How can a small helical protein grip a surface where oily and polar groups lie side by side? On the Ig-like V-type domain of human V-set and immunoglobulin domain-containing protein 1, the site mixes nonpolar side chains with glutamines, serines and charged groups, which give up water when covered and need new partners. All structures and outcomes here come from computation, not from experiment.

Target sequence: VQVTIPDGFVNVTVGSNVTLICIYTTTVASREQLSIQWSFFHKKEMEPISIYFSQGGQAVAIGQFKDRITGSNDPGNASITISHMQPADSGIYICDVNNPPDFLGQNQGIL

Starting binder, 67 residues: SRDAEELLALMDKMTAILERRGLYSILRMYREFFRSLRRHIREGDWDSVRAASELLRIFIAGYERSQ

The predicted pose of the binder on its target:
Amino acid sequence: VQVTIPDGFVNVTVGSNVTLICIYTTTVASREQLSIQWSFFHKKEMEPISIYFSQGGQAVAIGQFKDRITGSNDPGNASITISHMQPADSGIYICDVNNPPDFLGQNQGIL
Amino acid sequence: SRDAEELLALMDKMTAILERRGLYSILRMYREFFRSLRRHIREGDWDSVRAASELLRIFIAGYERSQ
């Protein structure tokens, strides 16, 4: 799976909604095994934390982003929209897409 | 707690399924997810724990329905 991040940096106003764009291509026609995970890396933390996980058209958002993330089921689109952005949401976001058995390309992108 | 025990059991079951099917790239993603879920258990964020349990039950049922 090849992941592409068109914009490497996003500025947002507190309280606004933001869409983090993540686009992928895959060599496998089936998307039943397609998994999308977004992780969040708050400034200088040692490891990213999982904030959103999607597979088979079902998804969950957890932690500080619970109930604030909407994803897309459109082919090629792993983007998420985060509502009501707050200063605590500042950091690095990682998009990770896998669609076995497609192991070609880079399956992660960083914003 | 009962919520914590259920989620941990679901995590173990999903791991066994993914290992049996050889889906190691997916297993890597789940391991990051599980690490975050263990943190939520430690912190007592039961809303996140219950939401994750529901999702895992759906995913496991999907795998059990397929070959």
């Amino acid at each position: 799976v090849q992941v592409t991040i068109p914009d490497g940096f996003v500025n947002v106003t507190v309280g606004s909604n933001v869409t983090l764009i993540c686009i992928y291509t895959t060599t496998v026609a089936s998307r039943e095994q397609l998994s999308i995970q977004w992780s969040f890396f708050h400034k200088k933390e040692m490891e990213p934390i999982s904030i959103y996980f999607s597979q088979g058209g079902q998804a969950v958002a957890i932690g500080q982003f619970k109930d604030r993330i909407t994803g897309s089921n459109d082919p090629g689109n792993a983007s998420i929209t985060i509502s009501h952005m707050q200063p605590a949401d500042s950091g690095i976001y990682i998009c990770d897409v896998n669609n076995p058995p497609d192991f070609l390309g880079q399956n992660q992108g960083i914003l | 707690s009962r919520d914590a025990e259920e989620l941990l059991a679901l995590m173990d079951k999903m791991t066994a399924i993914l290992e049996r099917r050889g889906l190691y790239s997916i297993l890597r993603m789940y391991r990051e997810f599980f690490r975050s879920l263990r943190r939520h258990i430690r912190e007592g964020d039961w809303d996140s724990v219950r939401a994750a349990s529901e999702l895992l039950r759906i995913f496991i049922a999907g795998y059990e329905r397929s070959q």

The binder meets the target mainly through its second and third helices. Every mutation is in the binder, and each round is compared with the parent sequence, the best design up to that point.

What does Ser25Tyr + Glu32Tyr + Phe33Met do?

Prediction: It comes out far behind, with no reliable binding arrangement. In the parent, all three positions on helix 2 touch the target: Ser25 meets its Phe103, Glu32 hydrogen-bonds to its Ser39, and Phe33 lies against its Phe53, Val60 and Ile62. Two bulky new rings and the loss of another could each disturb that fit.

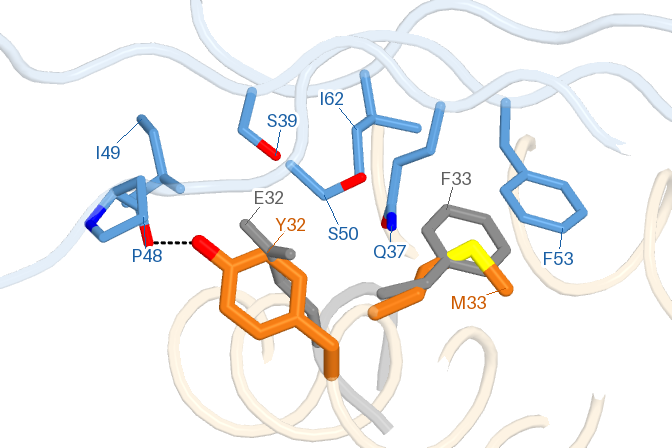
Phe33Met and Glu32Tyr near target Gln37, Ser39 and Phe53, with old side chains gray, new ones orange and target residues blue. Here and below, any dashes link polar atoms that lie close in one sampled model; only those that persist from model to model count as bonds in the text.

How does Ser25Thr + Arg35Tyr fare?

Prediction: The pair comes out behind. Thr25 adds a contact with target Asn98, but Tyr35 replaces arginine's salt bridge to target Glu47 with a neutral hydrogen bond and loses the bond to the target's Pro48 backbone. That trade may be the cost.

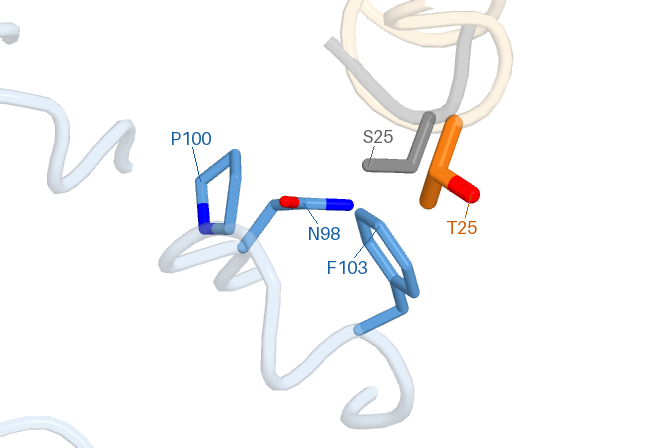
Ser25Thr beside target Asn98, Pro100 and Phe103.

What about Ile26Gln + Tyr30Ala + His40Asn?

Prediction: It draws level with the parent, which is kept. Gln26 still touches target Pro100 and adds hydrogen bonds to the target's Ser35 and Gln33 backbone. Ala30 gives up tyrosine's contacts with target Phe53 and Gln55, while position 40 stays marginal. A gain and a loss may be cancelling.

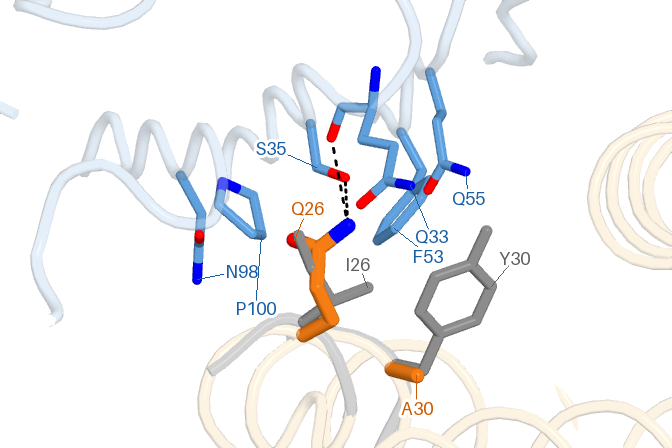
Ile26Gln and Tyr30Ala with target Gln33, Ser35, Phe53 and Gln55.

Where does Met29Ala + Phe33Arg + Ser48Arg land?

Prediction: Far behind, and the model cannot place it with confidence. The binder's Met29 spans target Ser35, Ile36, Gln37, Asp96 and Asn98, which alanine is too short to do. Arginines also bring charge to two positions that rest on the target's nonpolar Ile62. Any of these could be responsible.

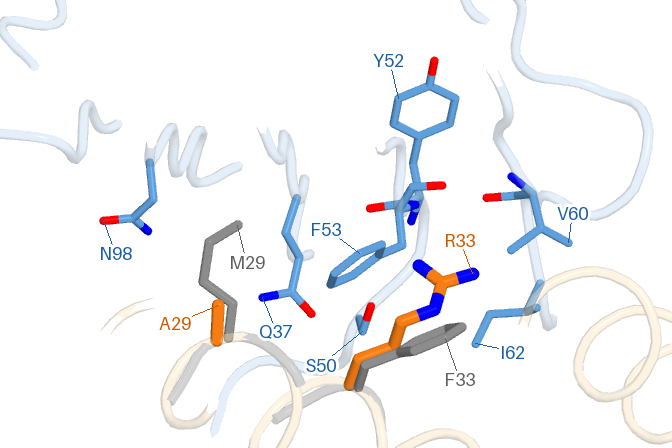
Met29Ala and Phe33Arg, laid onto the parent's pose, near target Gln37, Phe53 and Val60.

What follows from Arg28Val + Arg39Lys + Ser48Ala?

Prediction: This variant falls far behind, its placement uncertain. Valine cannot form Arg28's salt bridge with target Asp96, and alanine lacks the hydroxyl of Ser48, which bonds to the target's Gly63 backbone. These losses seem likelier causes than the conservative swap at 39, which only grazes target Ile49.

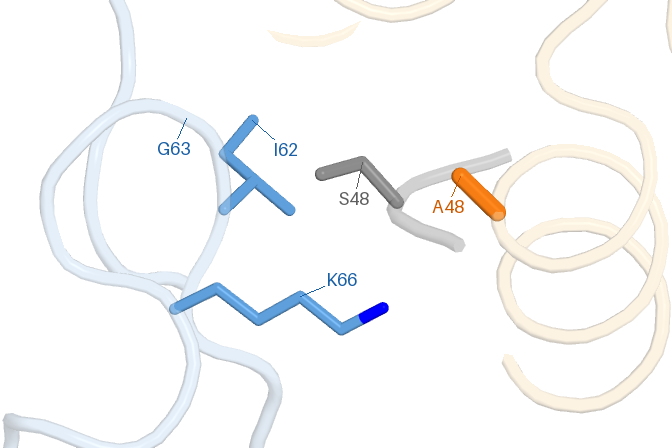
Ser48Ala beside target Ile62, Gly63 and Lys66.

How does Glu5Ala + Ile26Asn compare?

Prediction: It comes out ahead, and both mutations enter the parent sequence. Asn26 keeps the contact with target Pro100 and adds a hydrogen bond to target Asn98, so a small amide appears to suit this polar edge. Position 5, on helix 1, has no lasting contact either way, though an indirect effect is possible. Elsewhere, binder Tyr63 gains contact with target Gln33, while Arg35 loses its salt bridge to target Glu47.

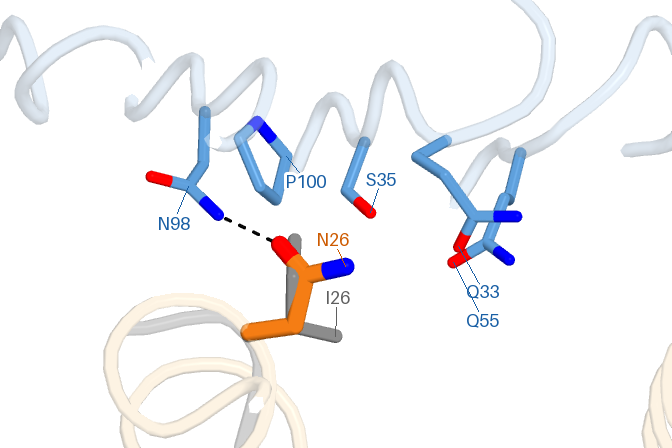
Ile26Asn among target Gln33, Ser35, Asn98 and Pro100.

What happens with Leu23Val + Ser36Ala + His40Trp?

Prediction: It ends up far behind, without a dependable structure for the complex. Alanine removes the hydroxyl of binder Ser36, which hydrogen-bonds to the target's Ser50 backbone. Tryptophan may crowd target Ile62, and valine shortens the loop residue that touches target Pro100.

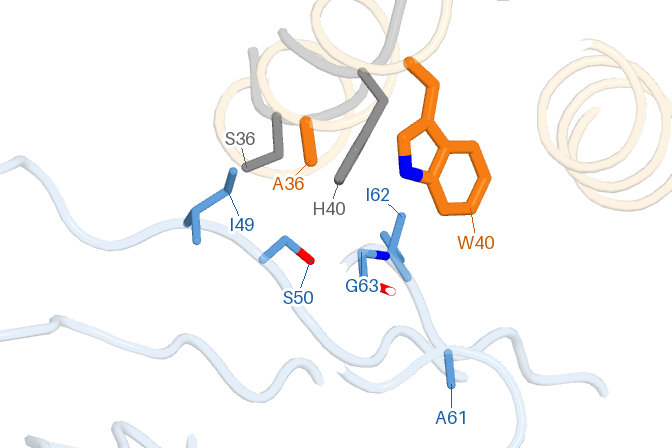
His40Trp and Ser36Ala near target Ile49, Ser50 and Ile62.

And Tyr30Arg + Asp47Asn + Phe59Tyr?

Prediction: It also trails by a wide margin, and no binding mode is convincing. The binder's Tyr30 and Phe59 both meet target Phe53 and Gln55, so an added charge and hydroxyl may be hard to accommodate there. Asn47 also removes a negative charge beside target Lys66.

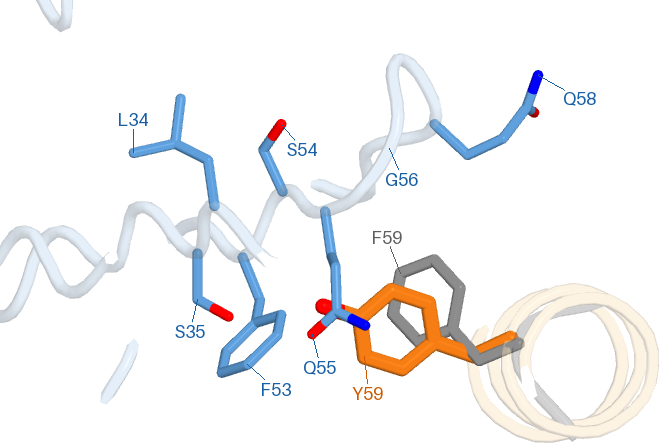
Phe59Tyr, laid onto the parent's pose, near target Phe53, Gln55 and Gln58.

What is the effect of Tyr30Gly + Ala51Val + Tyr63Glu?

Prediction: The design drops far behind and cannot be positioned reliably. Both replaced tyrosines hydrogen-bond to target Gln55, and Tyr63 also bonds to target Gln33. Glycine may additionally loosen helix 2, while valine adds bulk near target Val60.

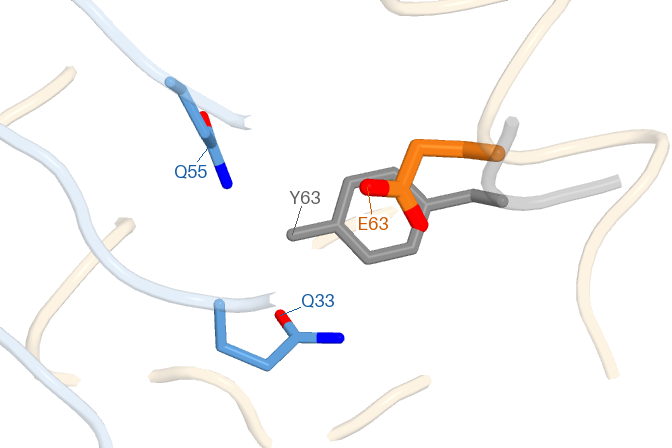
Tyr63Glu beside target Gln33 and Gln55.

How does Phe33Leu + Ser36Thr turn out?

Prediction: It comes out behind. Leu33 retains the backbone hydrogen bond to target Gln37 and the contact with target Phe53, but no longer reaches the target's Val60 or Ile62. Thr36 preserves the bond to target Ser50 while losing touch with target Ile49. Reduced nonpolar coverage is a plausible cause.

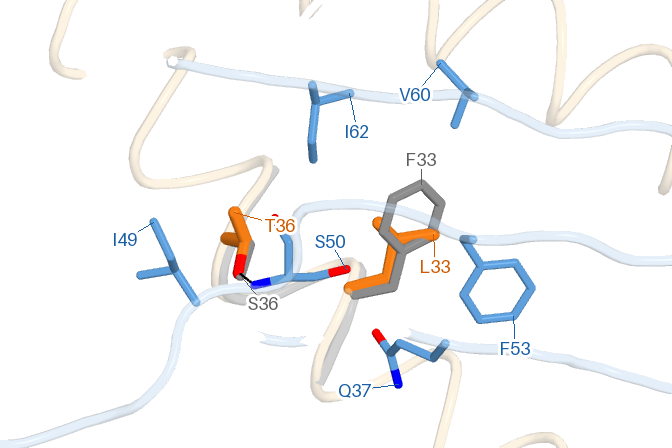
Phe33Leu and Ser36Thr with target Ser50, Phe53, Val60 and Ile62.

What comes of Glu32Arg + Phe33Val + Arg39Lys?

Prediction: It finishes far behind, with no trustworthy arrangement. Arg32 removes a negative charge close to target Asp96, which should be welcome. Valine, however, is short and a poor helix former, and probably cannot replace Phe33. Lys39 also alters a contact with target Ile49.

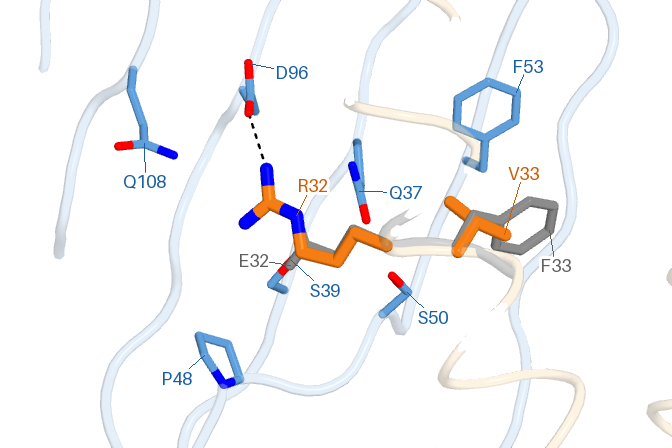
Phe33Val and Glu32Arg near target Gln37, Phe53 and Asp96.

Where does Arg28Val + Glu32Asn + Phe33Glu stand?

Prediction: Far behind, and again the placement is unresolved. The binder loses its salt-bridge partner for target Asp96 and puts an acid where a ring covered the target's nonpolar patch. Either could outweigh the removal of Glu32's charge.

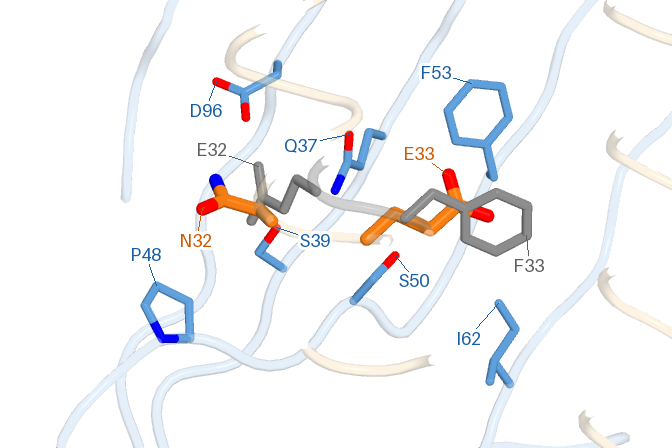
Phe33Glu and Glu32Asn near target Phe53, Ile62 and Asp96.

What does Glu32Arg + Phe33Leu + Leu55Ala change?

Prediction: It runs about even, so the parent stays. Arg32 rests against target Gln37 and ends the like-charge pairing with target Asp96. Leu33 again misses the target's Val60 and Ile62, and Ala55 touches only that Val60. Charge relief may offset the thinner packing, but the contacts do not fully explain the tie.

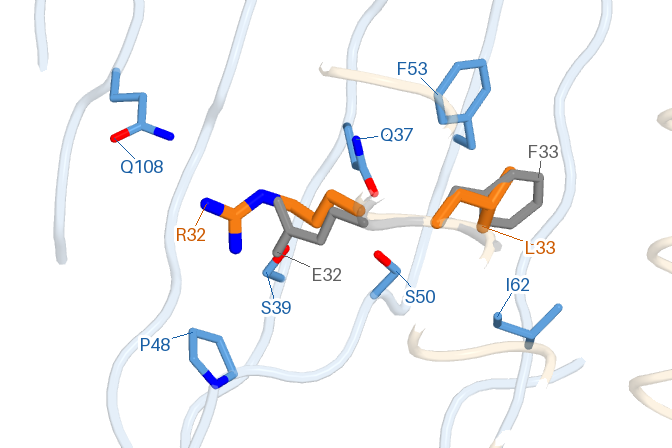
Phe33Leu and Glu32Arg with target Gln37, Ser39 and Phe53.

How does Ser25Asn + His40Tyr + Ala52Thr do?

Prediction: This combination comes out behind. Tyr40 gains a hydrogen bond to the target's Gly63 backbone, but Asn25 loses the one serine now makes to target Asn98. Thr52 makes no lasting contact, and binder Asp47 leaves target Lys66. The losses apparently outweigh the gains.

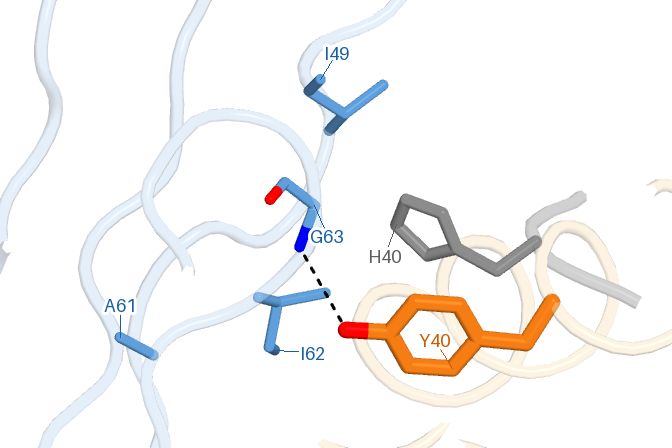
His40Tyr beside target Ile62 and Gly63.

What about Ser36Thr + His40Leu + Gly62Arg?

Prediction: It moves ahead, and all three mutations carry forward. Where glycine on helix 3 made no steady contact, Arg62 hydrogen-bonds to the backbone of target Gln55 and Gly56 and touches target Gln58. Leu40 offers target Ile62 a nonpolar partner, Thr36 keeps the bond to target Ser50, and binder Arg35 regains its salt bridge. Arginine's added reach is an appealing explanation, though it is not tested alone.

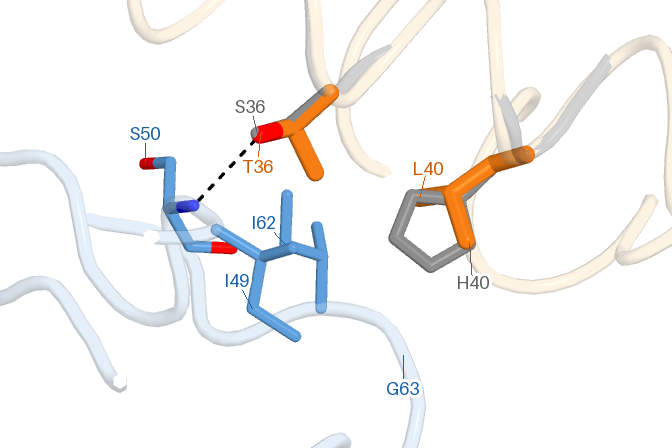
Ser36Thr and His40Leu with target Ile49, Ser50 and Ile62.

What results from Leu23Glu + Leu55Phe + Phe59Ile?

Prediction: The trio comes out ahead and becomes the parent sequence. Phe55 keeps leucine's contacts with target Gln58, Ala59 and Val60 and extends to the target's Phe53 and Ser54. Ile59 gives up target Phe53 but stays against the target's Gln55 and Gln58, so the ring effectively moves one turn along helix 3. In the loop, Glu23 hydrogen-bonds to target Gln33, which leucine only brushed. Both the repacking and this bond may contribute.

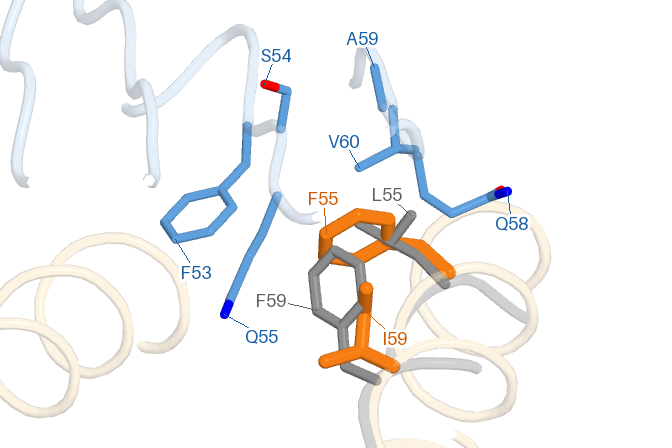
Leu55Phe and Phe59Ile along target Phe53, Gln55, Gln58 and Val60.

How does Glu23Met + Tyr30Leu measure up?

Prediction: It falls behind. Both new side chains keep nonpolar contact but lose a hydrogen bond, Met23 with target Gln33 and Leu30 with target Gln55. The binder's Asn26 also loses its bonds to the target's Gln33 and Ser35. This edge seems to reward polar partners.

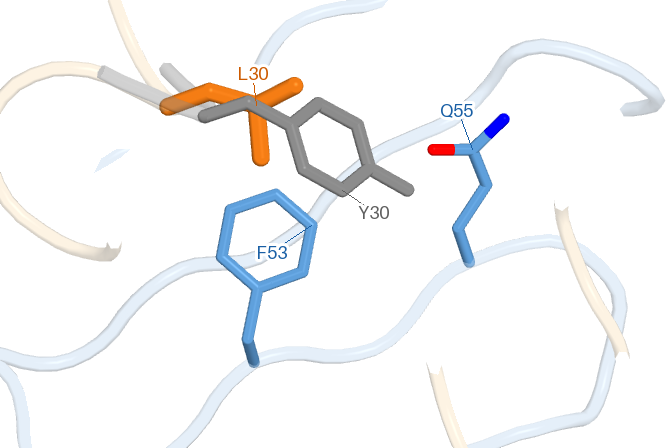
Tyr30Leu beside target Phe53 and Gln55.

What happens with Tyr30Ser + Phe33Tyr?

Prediction: The pair lands far behind. Ser30 loses hold of target Phe53 and Gln55, and Tyr33 loses target Val60. Since alanine at 30 was tolerated alongside other mutations, the extra hydroxyl at 33, near a nonpolar patch, may share the blame.

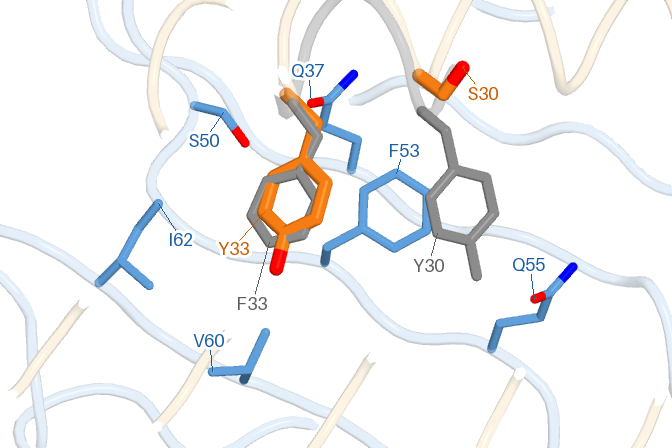
Phe33Tyr and Tyr30Ser with target Phe53, Gln55 and Val60.

And how does Tyr30Leu + Phe33Trp + Ser48Asp fare?

Prediction: It comes out far behind. Asp48 adds a salt bridge to target Lys66, but Leu30 lacks the bond to target Gln55. Trp33 loses both target Ile62 and the backbone bond to target Gln37, suggesting that the larger ring shifts the helix.

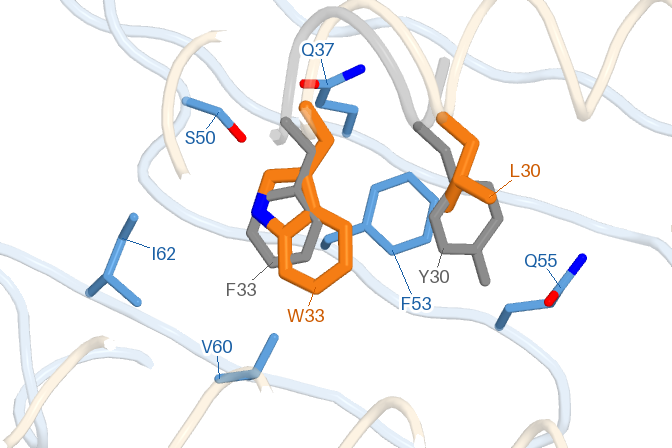
Phe33Trp and Tyr30Leu near target Gln37, Ser50, Phe53 and Ile62.

Which design is best overall?

The one carrying Glu5Ala + Leu23Glu + Ile26Asn + Ser36Thr + His40Leu + Leu55Phe + Phe59Ile + Gly62Arg comes out far ahead of the start in the prediction, with a confidently modelled interface.

Final binder: SRDAAELLALMDKMTAILERRGEYSNLRMYREFFRTLRRLIREGDWDSVRAASEFLRIIIARYERSQ

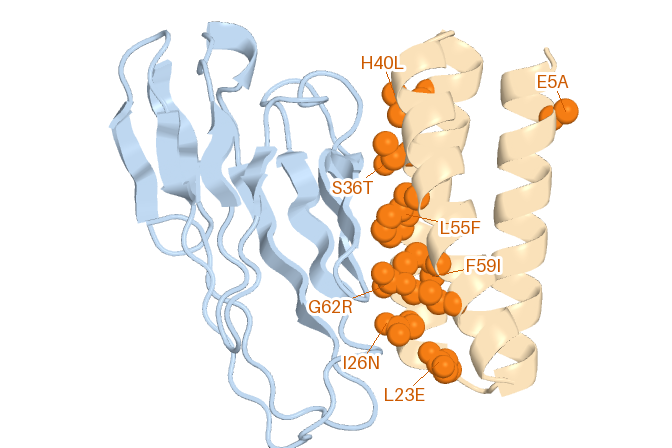
The final complex, with the target pale blue, the binder pale orange and side chains that differ from the start as orange spheres.

What does this target want from a binder?

The predictions favor a nonpolar center, with binder Met29, Phe33 and Phe55 gathered around target Phe53, flanked by Leu40 on target Ile62 and by Ile59 on the target's Gln55 and Gln58. No variant replacing Phe33 comes out ahead, although leucine ties in one combination.

Around that center, they favor well-placed polar groups. Binder Glu23, Ser25 and Asn26 serve the target's Gln33, Ser35 and Asn98, and the tyrosines at 30 and 63 bond to target Gln55. Binder Thr36, Ser48 and Arg62 bond to exposed target backbone, while Arg28 pairs with target Asp96.

The predictions discourage charge or extra bulk at binder position 33, giving up Arg28, and trading edge hydrogen bonds for purely nonpolar contact. Because every round combines mutations, these preferences are firmer for the groups tested than for any single residue.